Side-chain changes in a minibinder against a HicA family toxin

The starting design was a 94-residue helical minibinder set against the strands and a helical face of its target, a HicA family addiction module toxin from the Terrabacteria group. All structures and binding effects here were computed, not measured.

Target: MPRKYPPLTPDEVVRILRARGFDYDHSRGSHEYYKGTIKGIPRTVTVDVHYGEFDAKMIRFLLDQSGLTREEFYGSTKRTAKKINLRAERYPIPLDEKQG

Starting binder: GLEAERRRVIAEARALAAEAARTERRSELSYGDKTMLDGYHNQFLIWADQLKNKVTNPALQRALMPAIRKQFRVFGELLADIEEKKRRREASGQ

Backbone model:
């Protein structure tokens, strides 16, 4: 069975963020800041590239900052979707929010 | 009304950004906690600026403020966790 939050590298997270329309904004030390809009809300995500891999606690933090659910986050690329046994015809998967 | 609520959310976002910065400078924080505090510091400053200067449509302001308030609660949980870890460490003499 897959872990609920399989580890991700900074490169994998950046690929997720770019697939969701985030763009690199600036850096300070090992922190890279990405800006985007998710579900109508402007978001900034802090990616600490000093990490080799992010654990579950850091991934939950990234979910909170990005406004993406676990499935939306991992389902942003084929590679990361496989880590949670998510299969789709295209990536990123649609955001799970009904918009009026 | 809406203008008074908007001003309160801006003020709270700025206050919490300052609290994140102060907390981050404390010694004996885990590396992960410092990363998260820096992230919230940056996010709250950006949201305060957006709510004050960039998102002028009242309907969008009404939609944005609940999302910001949710993150105030999540940040409060982070601070509480940091304080609990500090209390445990001090009680054990470590």
């Amino acid at each position: 069975m897959p872990r609920k939050y399989p580890p991700l590298t900074p490169d994998e997270v950046v690929r997720i963020l770019r697939a969701r329309g985030f763009d690199y904004d600036h850096s300070r030390g090992s922190h890279e800041y990405y800006k985007g809009t998710i579900k109508g809300i402007p978001r900034t995500v802090t990616v600490d590239v000093h990490y080799g891999e992010f654990d579950a606690k850091m991934i939950r933090f990234l979910l909170d900052q990005s406004g993406l659910t676990r499935e939306e986050f991992y389902g942003s690329t084929k590679r990361t979707a496989k880590k949670i046994n998510l299969r789709a015809e295209r990536y990123p998967i649609p955001l799970d929010e009904k918009q009026g | 009304g809406l203008e008074a609520e908007r001003r309160r959310v801006i003020a709270e976002a700025r206050a919490l950004a300052a609290e994140a910065a102060r907390t981050e400078r404390r010694s004996e924080l885990s590396y992960g906690d410092k990363t998260m505090l820096d992230g919230y510091h940056n996010q709250f400053l950006i949201w305060a600026d957006q709510l004050k200067n960039k998102v002028t449509n009242p309907a969008l302001q009404r939609a944005l403020m609940p999302a910001i308030r949710k993150q105030f609660r999540v940040f409060g949980e982070l601070l509480a966790d940091i304080e609990e870890k500090k209390r445990r460490r001090e009680a054990s003499g470590q």

Binder helix 2 supplied most of the interface. Its Tyr31 and Thr35 hydrogen-bonded to target Asp48, its Met36 lay against target Lys57, Met58 and Phe61, and its Asp33 and Asp38 paired with target Lys57 and Arg28, respectively. Further along, its Gln43, Ile46, Trp47 and Gln50 followed the target strand from Pro42 to Thr44, while helix 3 reached target Ile41, Pro42 and Lys57. Each mutant was built on and compared with the best design so far, called the template.

1. Put simply, L64V made the binder stick less tightly in the prediction. Leucine in helix 3 had touched target Ile41 and Pro42, whereas valine reached only Ile41. The shorter side chain probably covered this nonpolar patch less well in this template.

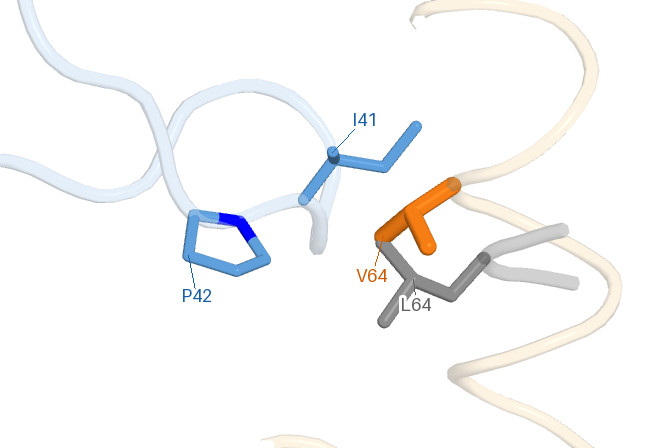
L64V beside target Ile41 and Pro42, with the old side chain gray, the new one orange and target residues blue. Each close-up shows one of several predicted models, with close polar atoms joined by dashes; the text follows the consensus of the predictions, so the two can differ.

2. Modelled binding moved downward after Q43T. Glutamine had hydrogen-bonded to the backbone of target Thr44, while threonine only grazed target Thr44 and Gln65, apparently lacking the reach. A new contact between binder Trp47 and target Ile41 did not compensate.

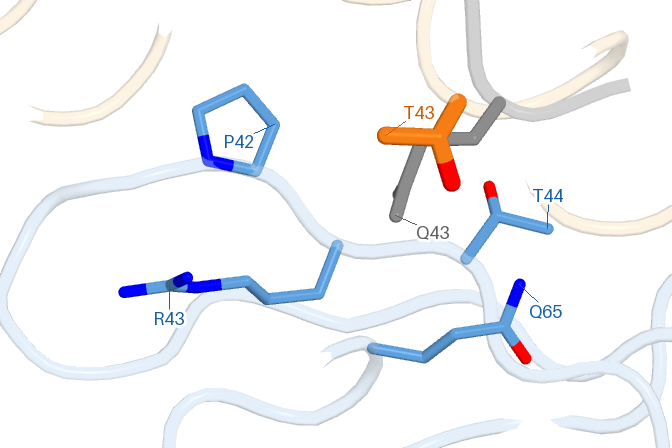
Q43T with target Pro42, Arg43, Thr44 and Gln65.

3. After Q71K, the binder was predicted to hold on more loosely than the template. This helix 3 position went from brushing target Asp64 to forming a salt bridge with it, but the lysine also sat near target Arg43. That repulsion, along with binder Met36 losing touch with target Met58, may have outweighed the gain.

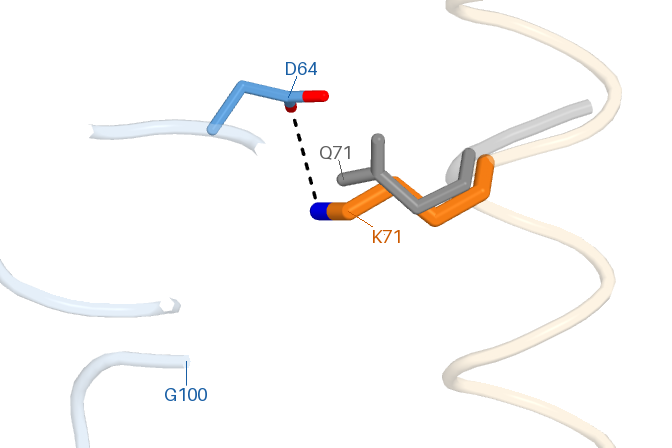
Q71K with target Asp64 and Gly100.

4. T35V made the binder stick less tightly in the model. Valine is about threonine's size and rested on target Asp48, Tyr51 and Met58, but had no hydroxyl to donate to Asp48. Losing that hydrogen bond was the likely cost, and binder Asp38 also lost its salt bridge to target Arg28.

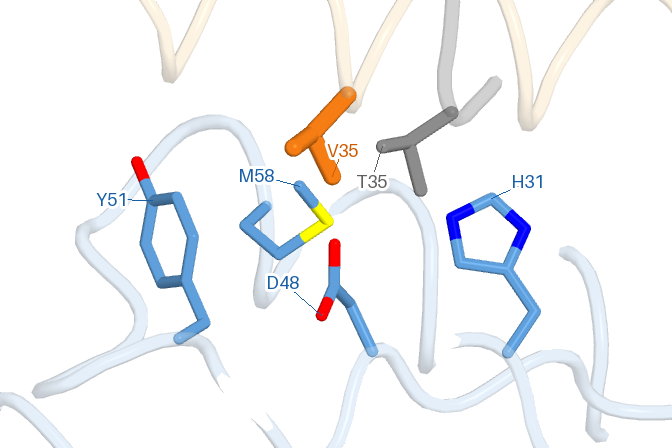
T35V among target His31, Asp48, Tyr51 and Met58.

5. Computed binding fell with N42E. Asparagine in helix 2 had hardly met target Tyr33, whereas glutamate leaned on it and paired with target Arg28. Binder Leu64 came away from target Ile41, but these otherwise favorable-looking contacts did not clearly explain the decline.

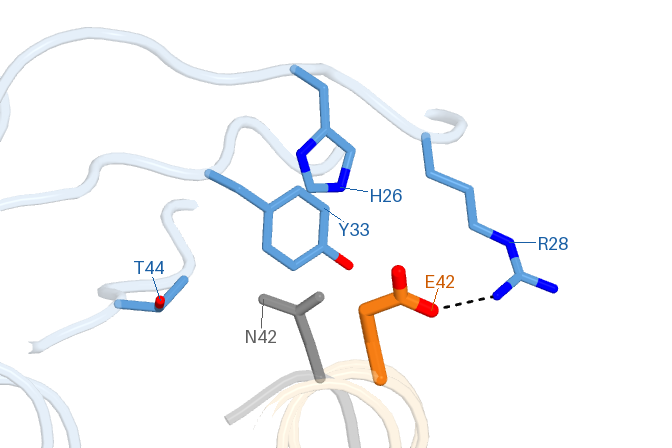
N42E with target His26, Arg28, Tyr33 and Thr44.

6. After R25K, the binder was expected to hold on more tightly, and this mutant became the template. Neither arginine nor lysine at this helix 1 position kept a lasting contact with the target, so the interface offered no explanation.

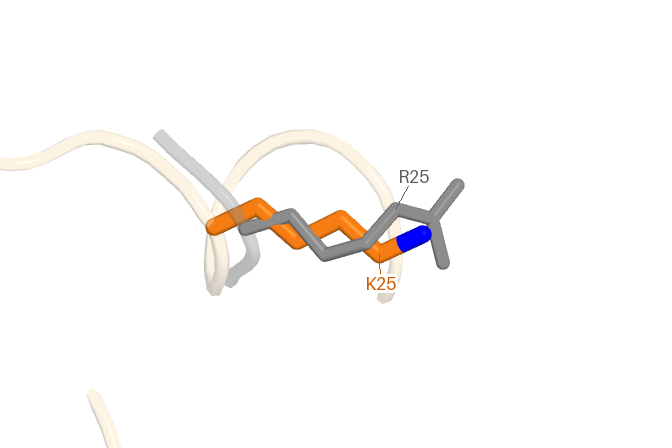
R25K, with no target residue near enough to draw.

7. A67M made the binder stick far less tightly in the prediction. Alanine in helix 3 had sat against target Ile41; methionine only skimmed target Arg43 and Asp64, and the binder shifted. New contacts formed, but the binder lost hydrogen bonds from Tyr31 to target Ser30 and Asp38 to target Tyr33, plus its Asp33 salt bridge. The site seemed short of room.

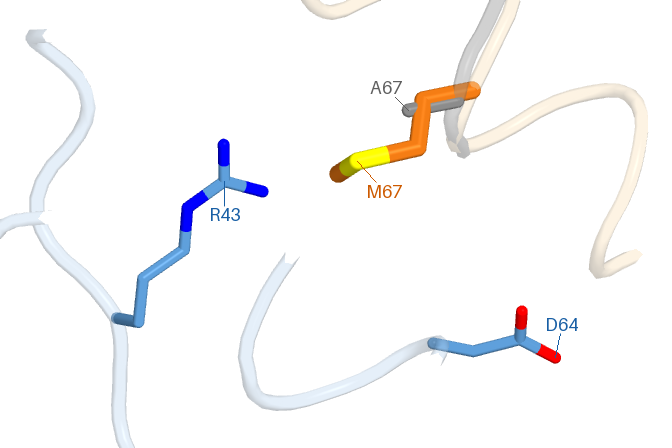
A67M near target Arg43 and Asp64, with the old binder overlaid on the new pose.

8. Per the model, binding moved neither up nor down to any clear degree after V74A. Both side chains, on helix 3, only brushed target Asp64, so trimming the valine presumably removed little. The template kept valine.

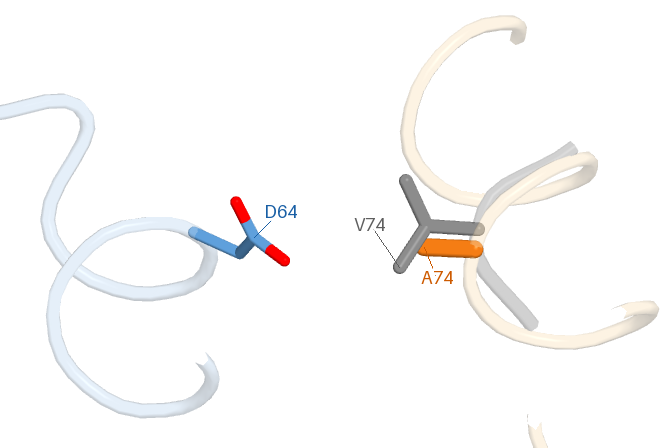
V74A beside target Asp64.

9. After M36I, the predicted hold was looser than the template's. Isoleucine touched target Lys57, Met58 and Phe61 just as methionine had, so the contacts alone gave no reason. A branched side chain may have fitted that surface less well than a flexible one.

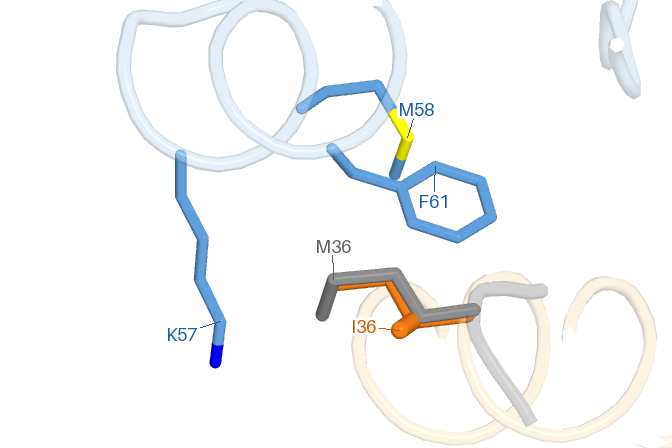
M36I against target Lys57, Met58 and Phe61.

10. I46F made the binder stick far more tightly in the model, and it was carried forward with R25K. Isoleucine in helix 2 had touched only target Thr44, while phenylalanine spread over target Lys35, Pro42, Arg43 and Thr44. The ring probably gained by covering proline and the nonpolar parts of its polar neighbors. Binder Asn42 also acquired a hydrogen bond to target Thr44, while binder Gln43 traded its bond there for packing.

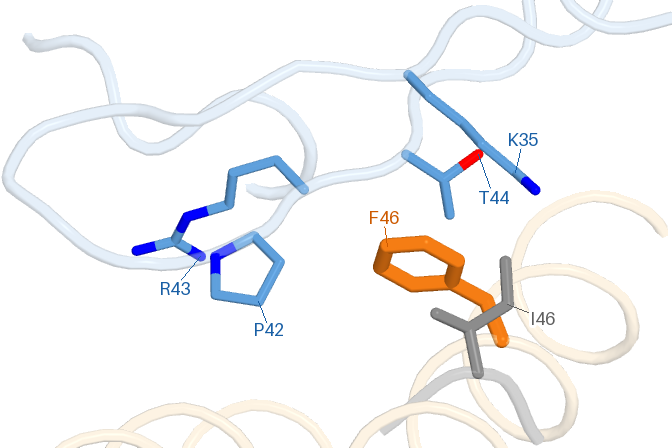
I46F with target Lys35, Pro42, Arg43 and Thr44.

11. Computed binding stayed about level after Y31H, which was not kept. Like tyrosine, histidine hydrogen-bonded to target Asp48 and rested on target Tyr51, although packing against Asp48 was lost. Either polar ring appeared adequate.

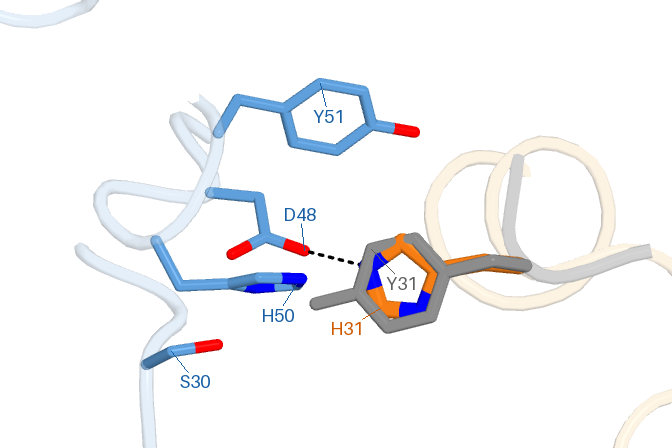
Y31H with target Ser30, Asp48, His50 and Tyr51.

12. After A67W, the binder was predicted to hold on more loosely. Alanine now only grazed target Ile41 and Arg43, and tryptophan did no more than graze target Arg43 and Asp64. Among other rearrangements, binder Trp47 lost its hydrogen bond to the backbone of target Pro42. As with methionine, bulk seemed to disturb the interface without adding useful packing of its own.

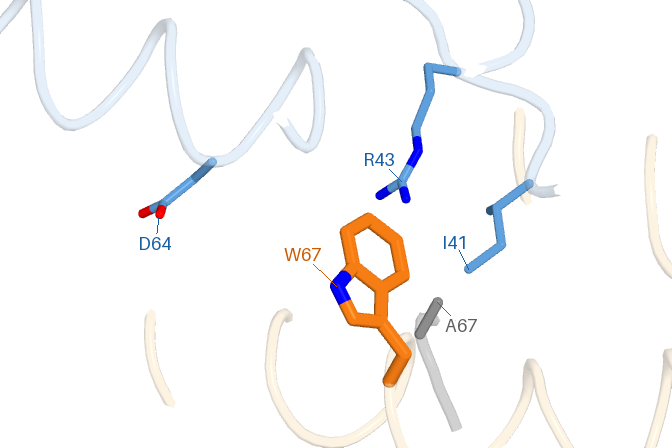
A67W near target Ile41, Arg43 and Asp64.

13. L64S left the modelled binder sticking about as before, and leucine stayed. Serine gave up the contact with target Pro42 and scarcely reached target Ile41. Elsewhere, binder Asp38 gained a salt bridge to target Arg28 as binder Asp33 lost one to target Lys57. Shortening this residue may have mattered less than in L64V because binder Phe46 now also covered target Pro42.

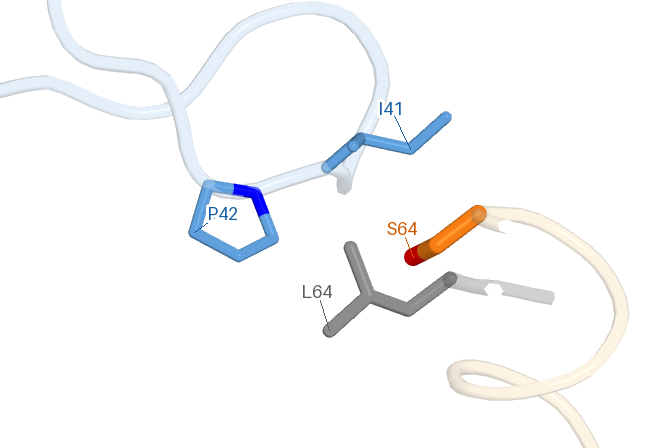
L64S beside target Ile41 and Pro42.

14. Predicted binding neither rose nor fell appreciably with D38A, so the template was unchanged. Aspartate had hydrogen-bonded to target His31 and Tyr33, which alanine hardly touched. Those bonds may only have repaid the cost of stripping water from a charged group.

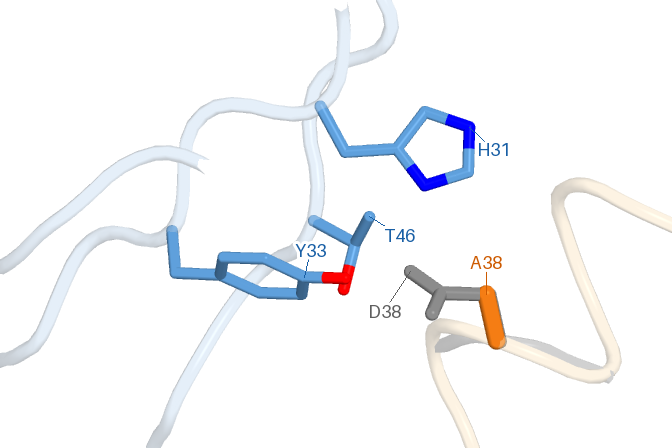
D38A with target His31, Tyr33 and Thr46.

15. After Q43E, the computed hold was tighter, and the change joined the template. Glutamate kept glutamine's packing on target Thr44 and added a hydrogen bond to target Gln65. Binder Asp38 paired with target Arg28 again, and binder Trp47 exchanged its hydrogen bond for packing on target Ile41 and Pro42. Unlike threonine, glutamate preserved the reach, and its charge plausibly suited this basic surface.

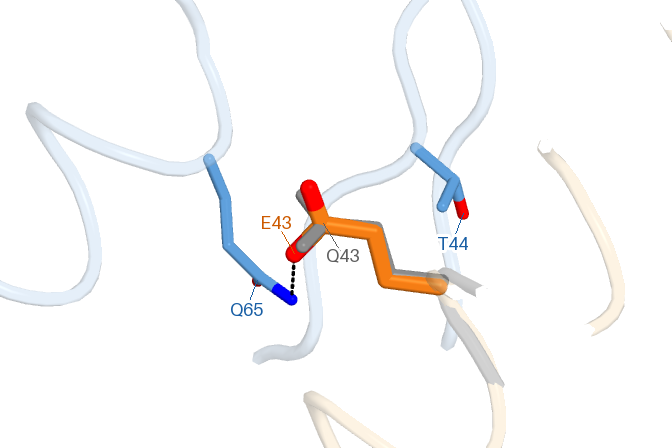
Q43E with target Thr44 and Gln65.

16. M36W made the binder stick far less tightly in the prediction. Tryptophan still met target Lys57, Met58 and Phe61, but Lys57 lost its salt bridge with binder Asp33, along with its unfavorable closeness to binder Lys85. The rigid ring may have crowded a site better suited to methionine.

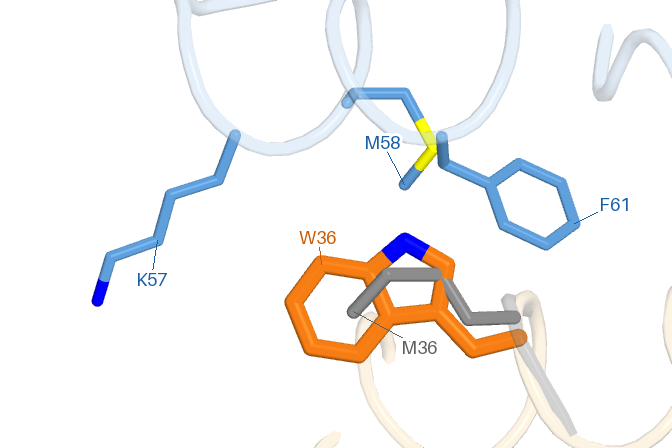
M36W against target Lys57, Met58 and Phe61.

The best design overall carried R25K/Q43E/I46F and was predicted to bind far better than the start, with a confidently modelled interface.

Final binder: GLEAERRRVIAEARALAAEAARTEKRSELSYGDKTMLDGYHNEFLFWADQLKNKVTNPALQRALMPAIRKQFRVFGELLADIEEKKRRREASGQ

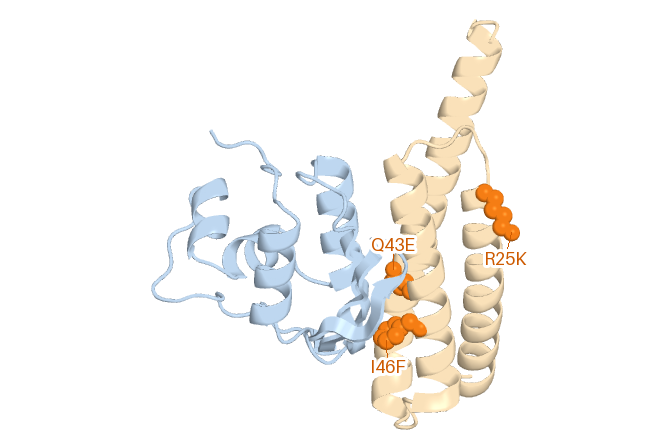
The final complex, with the target pale blue, the binder pale orange and side chains that differ from the start as orange spheres.

The predictions favored an interface carried by binder helix 2. That meant an aromatic ring at position 46 over target Lys35 and Pro42 to Thr44, glutamate at 43 reaching target Gln65, threonine's hydroxyl at 35 for target Asp48, and flexible methionine at 36 against target Lys57, Met58 and Phe61. Lysine was preferred at binder position 25 for no evident reason. The binder tolerated His31, Ala38 and Ala74 individually, and Ser64 in a template containing Phe46, although Val64 had fared worse in the starting design. The predictions argued against bulk at binder position 67, isoleucine or tryptophan at 36, valine at 35 and short threonine at 43. They also disfavored binder Glu42 and Lys71, even though each formed a new salt bridge.